The target was a SPOR domain-containing protein from Streptomyces.

Target sequence: MSTLTAQMSSDGGPWRLYVVLYGESEWPTARFASGPVPTGADRREALAALGYEVVPGAEWAWIEDSQKPDDDSTPVVLIAAVDVREQEEVTA

Starting nanobody (VHH), numbered sequentially along the chain: EVQLVESGGGLVQPGGSLRLSCAASGFRGGFLFTSWVRQAPGKGLEWIGRINPAGETYYNPSLKSLVTISRDNSKNTLYLQMNSLRAEDTATYYCATEELSPGGRIRMYYWGQGTTVTVSS

Backbone model:
Amino acid sequence: MSTLTAQMSSDGGPWRLYVVLYGESEWPTARFASGPVPTGADRREALAALGYEVVPGAEWAWIEDSQKPDDDSTPVVLIAAVDVREQEEVTA
Amino acid sequence: EVQLVESGGGLVQPGGSLRLSCAASGFRGGFLFTSWVRQAPGKGLEWIGRINPAGETYYNPSLKSLVTISRDNSKNTLYLQMNSLRAEDTATYYCATEELSPGGRIRMYYWGQGTTVTVSS
């Protein structure tokens, strides 16, 4: 029902995917093995395991920045984001 | 509307330590970085460092040994720990954040009102 934001980032090691829940002590979080950027299927599976799904029609957005703001000589940082929603509970 | 409120400023003796807080509220989308920035009297803004939602931190190299940035999700609060304070660290300290609009297409920037630190013998 409610639209939330999931984000994914890495500091050069394994990627982490988390659902942003403001004011909550714990955010649903998944870690991926070291290696390439997780595939769309990997991300979908991780979100499902956390109880979330990508909102139909939503696409991942990739945000590029520099470690030091406004200094493009510093290493690139990447954050990916997508709209998600809680999966409906299934009474099966 | 995002609101940021800094606190923890005050008078401290040289060589002392201080922890500032930045309480955040009103986010409606995701966020990228939250930063600490300071402005000494009569001077321009100086970037101290920033942290992303995953907890990764990046610092101004000239301040790296003196400061630590952390975040507490349960309180939606960013902290700045400062050690070995000197008179030149006297400044107003601000937190600033970058919110993403729903869908991740627009960055929106918000600043707090600042908290003042005075380092004086």

All structures and effects on binding described here were computed, and none was measured.

## Design 1

The edit p.Gly29Pro replaced a CDR1 glycine whose backbone hydrogen-bonded to target Tyr22. The design ranked far worse than the start and could not be placed reliably on the target. Proline lacks an amide hydrogen and restricts the backbone, either of which may have disrupted this loop.

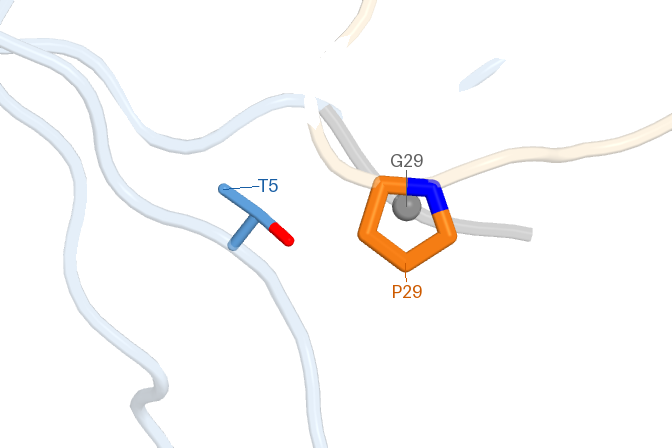
The p.Gly29Pro variant laid onto the earlier pose near target Thr5, with old side chains in gray, new ones in orange and target residues in blue. The close-ups each come from a single predicted structure, whose polar contacts are dashed; the text goes by what most predictions agree on, which may be fewer bonds.

## Design 2

In p.Gly30Leu + p.Arg50His + p.Ala54Asn, the glycine and alanine had made backbone hydrogen bonds to target Thr5 and Arg16, respectively. The CDR2 arginine had formed a salt bridge with target Asp65, bonded to the backbone of Ser66 and Gln67, and rested on Pro69. Predicted binding weakened sharply, and no dependable pose emerged. Histidine, shorter and mostly neutral, probably could not replace the arginine, although any of the edits may have contributed.

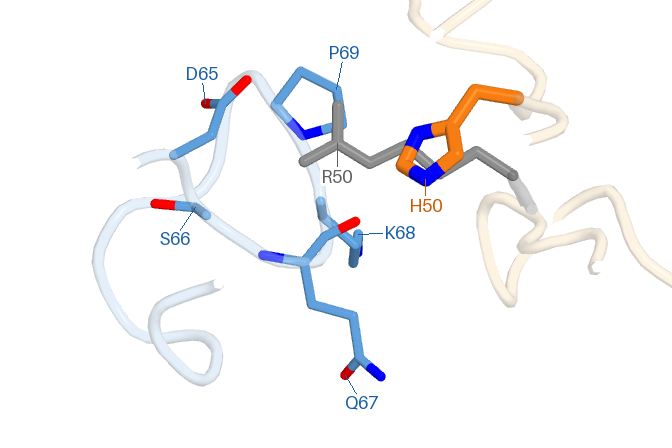
The p.Arg50His edit beside target residues Asp65 to Pro69.

## Design 3

The edit p.Glu56Asp shortened a CDR2 glutamate that had bonded to the backbone of target Asp11 while lying against that like-charged residue. The modelled interface improved, and this design became the running best. Asp56 stayed beside target Asp11 but traded the hydrogen bond for a salt bridge with target Arg16, and binder Ala54 gained contact with target Tyr18. The shorter side chain apparently put its charge where the arginine could compensate it.

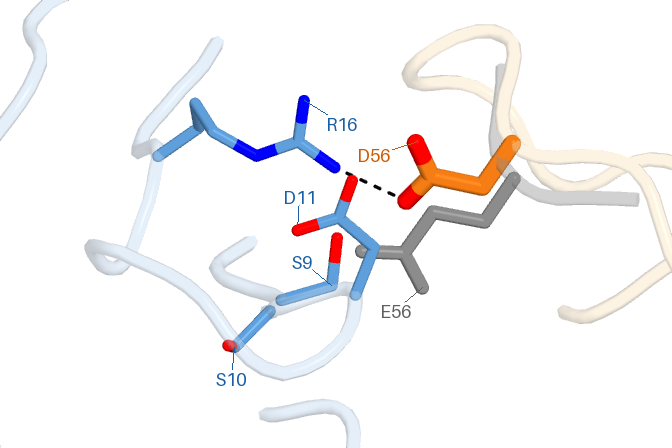
The p.Glu56Asp edit with target Ser9, Ser10, Asp11 and Arg16.

## Design 4

In CDR3, p.Gly103Asp replaced a glycine whose backbone bonded to target Asp83. This design was inferior by the score. The aspartate found no lasting partner, plausibly because target Asp83 repelled it.

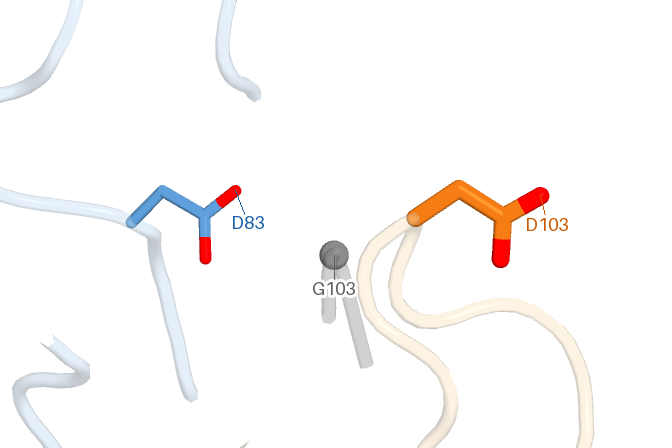
The p.Gly103Asp edit near target Asp83.

## Design 5

The combination p.Phe31Ile + p.Leu32Ile + p.Arg107Leu altered CDR1 and CDR3. On the target, the phenylalanine had touched Tyr22 and made a backbone bond to Gln7, the leucine had lain on Ile63 and Ile79, and the arginine had engaged Asp65 and the Glu64 backbone. The design ranked worse than the running best. Both isoleucines kept their predecessors' partners, whereas Leu107 only grazed target Ile63. Loss of the arginine's salt bridge was a likely cost, though it was not tested alone.

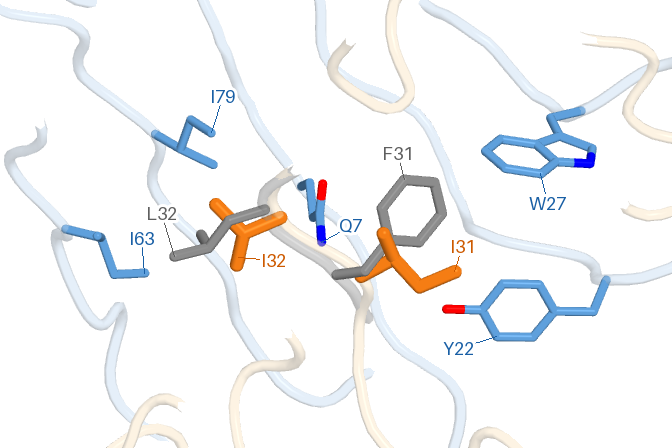
The edits p.Phe31Ile + p.Leu32Ile with target Gln7, Tyr22, Trp27, Ile63 and Ile79.

## Design 6

With p.Gly29Glu + p.Leu32Val + p.Gly103Pro, the binder gave up the glycines bonded to target Tyr22 and Asp83 and the leucine on target Ile63 and Ile79. Together these edits were expected to hurt greatly. No convincing complex was obtained, so contacts could not identify the cause; a stiffened CDR3 and reduced hydrophobic coverage were both possible.

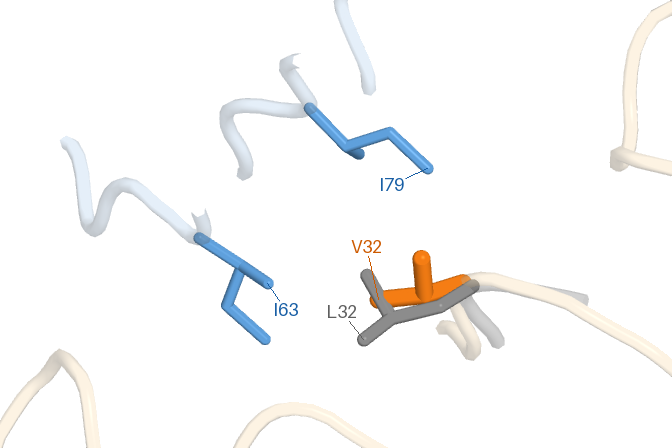
The p.Leu32Val edit beside target Ile63 and Ile79.

## Design 7

The edit p.Pro102Asn replaced a CDR3 proline that scarcely reached target Asp83. Superior by the score, the design became the running best, carrying Asp56 with it. Asn102 itself held no stable contact, but binder Gly30 bonded to target Thr5, binder Leu32 reached target Asp65, and binder Arg105 bonded to the backbone of target Glu59. The benefit was probably indirect, perhaps arising from a freer loop.

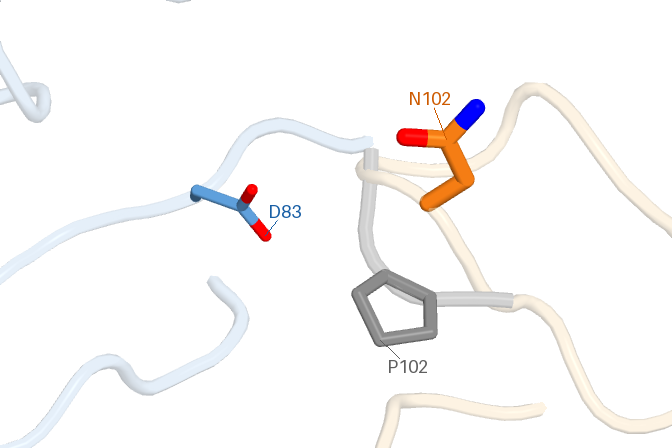
The p.Pro102Asn edit near target Asp83.

## Design 8

In CDR2, p.Ala54Phe enlarged an alanine that rested on target Tyr18. The modelled interface deteriorated markedly. The ring touched target Arg16, Tyr18 and Thr29, but binder Gly30 and Phe31 lost contacts with target Thr5, Gln7 and Tyr22. Accommodating the bulk seemed to displace CDR1.

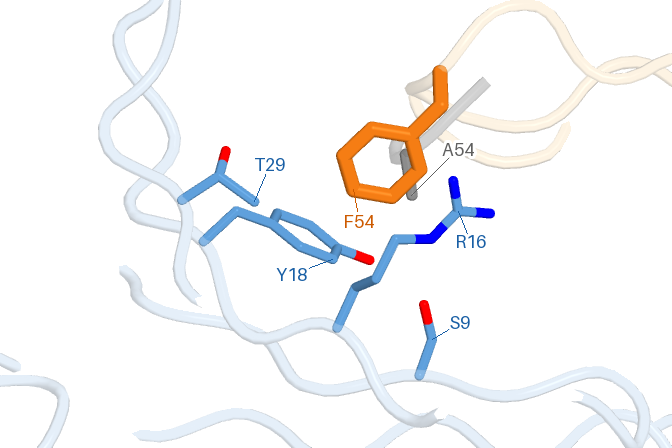
The p.Ala54Phe edit with target Ser9, Arg16, Tyr18 and Thr29.

## Design 9

The same alanine on target Tyr18 was changed by p.Ala54Leu. Binding was predicted to weaken. Leucine met target Arg16 and Tyr18, and binder Phe31 gained target Trp27, but binder Tyr58 left target Val77. The milder penalty than with phenylalanine was consistent with limited room.

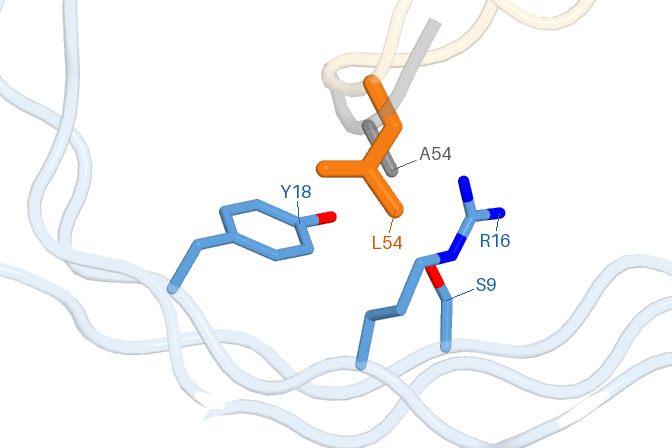
The p.Ala54Leu edit with target Ser9, Arg16 and Tyr18.

## Design 10

The next design carried p.Leu32Ile + p.Pro53Phe + p.Arg105Gly. On the target, the leucine had contacted Ile63, Asp65 and Ile79, the proline Tyr18 and Trp27, and the arginine the Glu59 backbone. It ranked far below the running best. Its placement was too uncertain for contacts to explain the result.

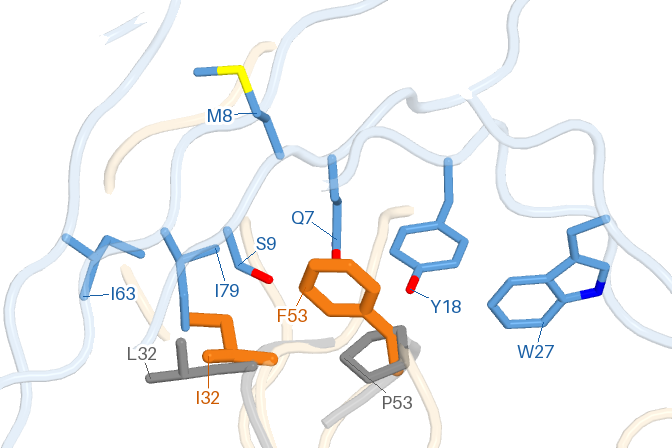
The edits p.Leu32Ile + p.Pro53Phe among target Gln7, Tyr18, Trp27, Ile63 and Ile79.

## Design 11

Made alone, p.Pro53Phe replaced the CDR2 proline lying against target Tyr18 and Trp27. The result was far inferior by the score. Phenylalanine kept both partners and added target Gln7, Val20 and Tyr22, while binder Leu32 and Arg105 lost target Asp65 and Glu59, respectively. The ring may have gained its local contacts by shifting the rest of the binder.

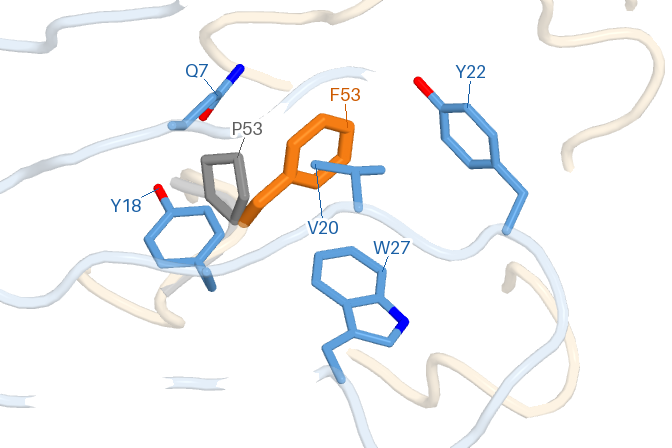
The p.Pro53Phe edit with target Gln7, Tyr18, Val20, Tyr22 and Trp27.

## Design 12

The edit p.Phe31Val shrank the CDR1 residue that lay on target Tyr22 and bonded through its backbone to target Gln7. A large loss of binding was predicted. Valine retained both contacts, but binder Leu32, Asp56 and Arg105 lost contacts with target Asp65, Asp11 and Glu59, respectively. A small, branched side chain probably seated the loop less well than an aromatic ring.

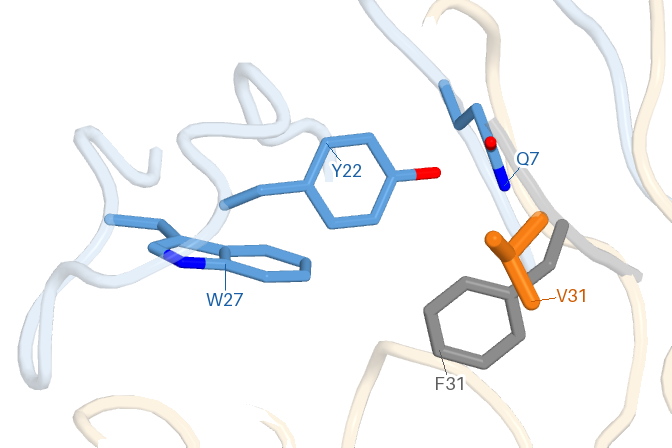
The p.Phe31Val edit with target Gln7, Tyr22 and Trp27.

## Design 13

In p.Phe31Ile + p.Phe33Tyr + p.Gly103Asp, the first phenylalanine had engaged target Gln7 and Tyr22, the second had touched target Asp65 and Val77, and the glycine had brushed the surface around target Asp83. The modelled interface deteriorated severely. Ile31 kept its partners, Tyr33 moved to target Ile79, and Asp103 had no steady partner; binder Arg50 also lost its bond to target Gln67. The aspartate had been unfavorable alone, but its share here could not be separated.

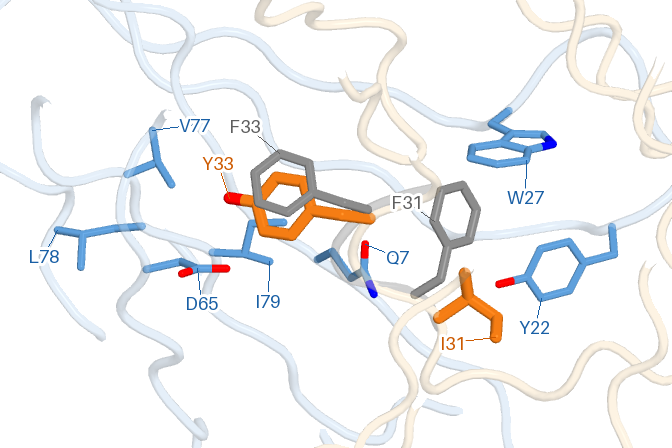
The edits p.Phe31Ile + p.Phe33Tyr among target Gln7, Tyr22, Trp27, Asp65, Val77 and Ile79.

## Design 14

The combination p.Gly29Ser + p.Leu32Trp + p.Asn102Pro changed the glycine bonded to target Tyr22 and the leucine on target Ile63, Asp65 and Ile79, and returned the unengaged asparagine to proline. It ranked better and became the running best. Ser29 preserved the backbone bond, while Trp32 spread over target Ile63, Glu64, Asp65, Val77, Leu78 and Ile79. Binder Phe31 gained target Val20 and Trp27, although binder Phe33, Ala54 and Arg105 gave up contacts. The broad indole, covering two target strands, was the likeliest source of the gain, but no variant isolated it.

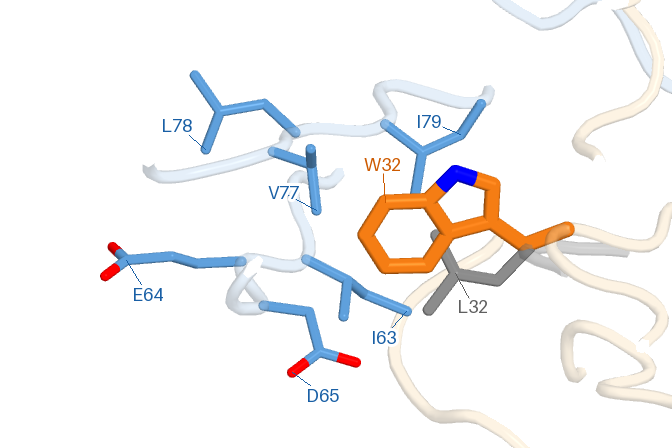
The p.Leu32Trp edit with target Ile63 to Asp65 and Val77 to Ile79.

## Design 15

The edit p.Phe33Tyr added a hydroxyl to the ring resting on target Val77. It was expected to hurt substantially. Tyrosine kept that contact, but binder Phe31 left target Val20 and binder Gly103 lost its bond to target Asp83, among other shifts. The hydroxyl may have lacked room or a polar partner at this hydrophobic spot.

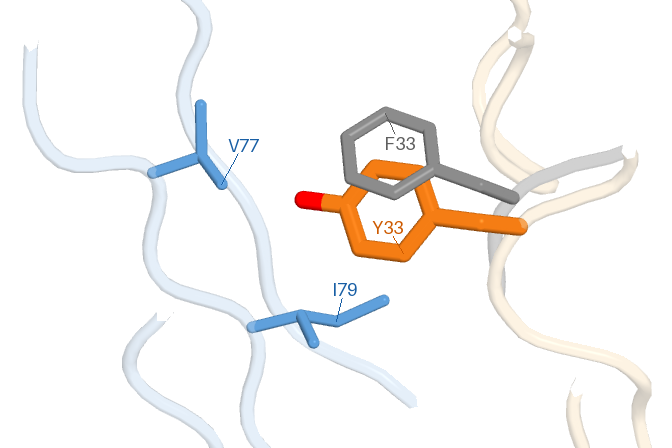
The p.Phe33Tyr edit beside target Val77 and Ile79.

## Design 16

On the new running best, p.Ala54Leu replaced an alanine that only skimmed target Ser9, Arg16 and Tyr18. The design ranked far worse. Leucine again pressed on target Arg16 and Tyr18, while binder Trp32 lost target Glu64, Asp65 and Leu78. As before, bulk here appeared to cost contacts elsewhere.

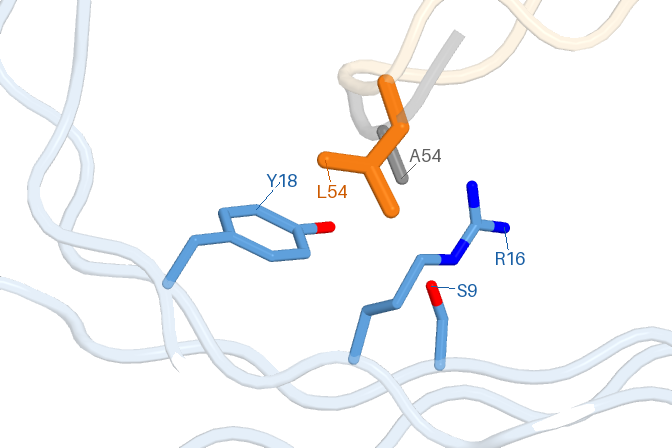
The p.Ala54Leu edit beside target Ser9, Arg16 and Tyr18.

## The overall best and the target's preferences

Design 14 was the overall best and ranked far better than the start, from which it differed by p.Gly29Ser + p.Leu32Trp + p.Glu56Asp. Its interface was predicted with confidence.

Final sequence: EVQLVESGGGLVQPGGSLRLSCAASGFRSGFWFTSWVRQAPGKGLEWIGRINPAGDTYYNPSLKSLVTISRDNSKNTLYLQMNSLRAEDTATYYCATEELSPGGRIRMYYWGQGTTVTVSS

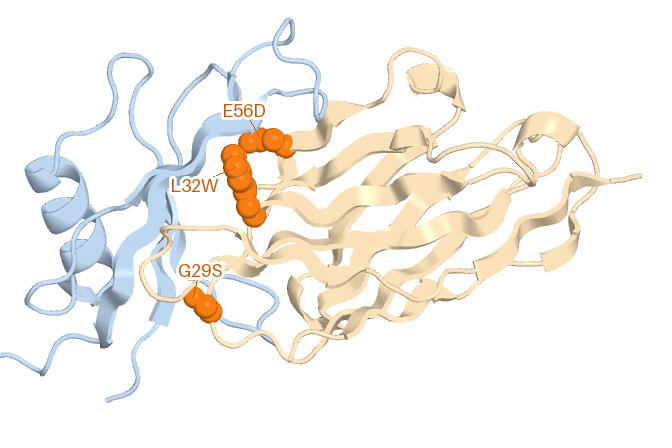
The final complex, with the target in pale blue, the binder in pale orange and side chains differing from the start as orange spheres.

The predictions favored a CDR1 whose backbone at positions 29 to 31 bonded to target Tyr22, Thr5 and Gln7, and whose aromatic side chains covered hydrophobic surface: Phe31 on target Val20, Tyr22 and Trp27, Trp32 across the strands bearing target Ile63 and Ile79, and Phe33 on target Val77. Charge pairs completed the interface, with binder Arg50 and Arg107 meeting target Asp65, and the short acid Asp56 meeting target Arg16.

Compact residues were preferred at binder positions 53 and 54, and glycine at 103. The predictions disfavored proline at binder position 29, valine at 31, tyrosine at 33 and aspartate at 103; the evidence against removing Arg50 or Arg107 came only from combined edits. Added bulk was accommodated at position 32, whereas at 53 and 54 it increased local contact yet weakened predicted binding.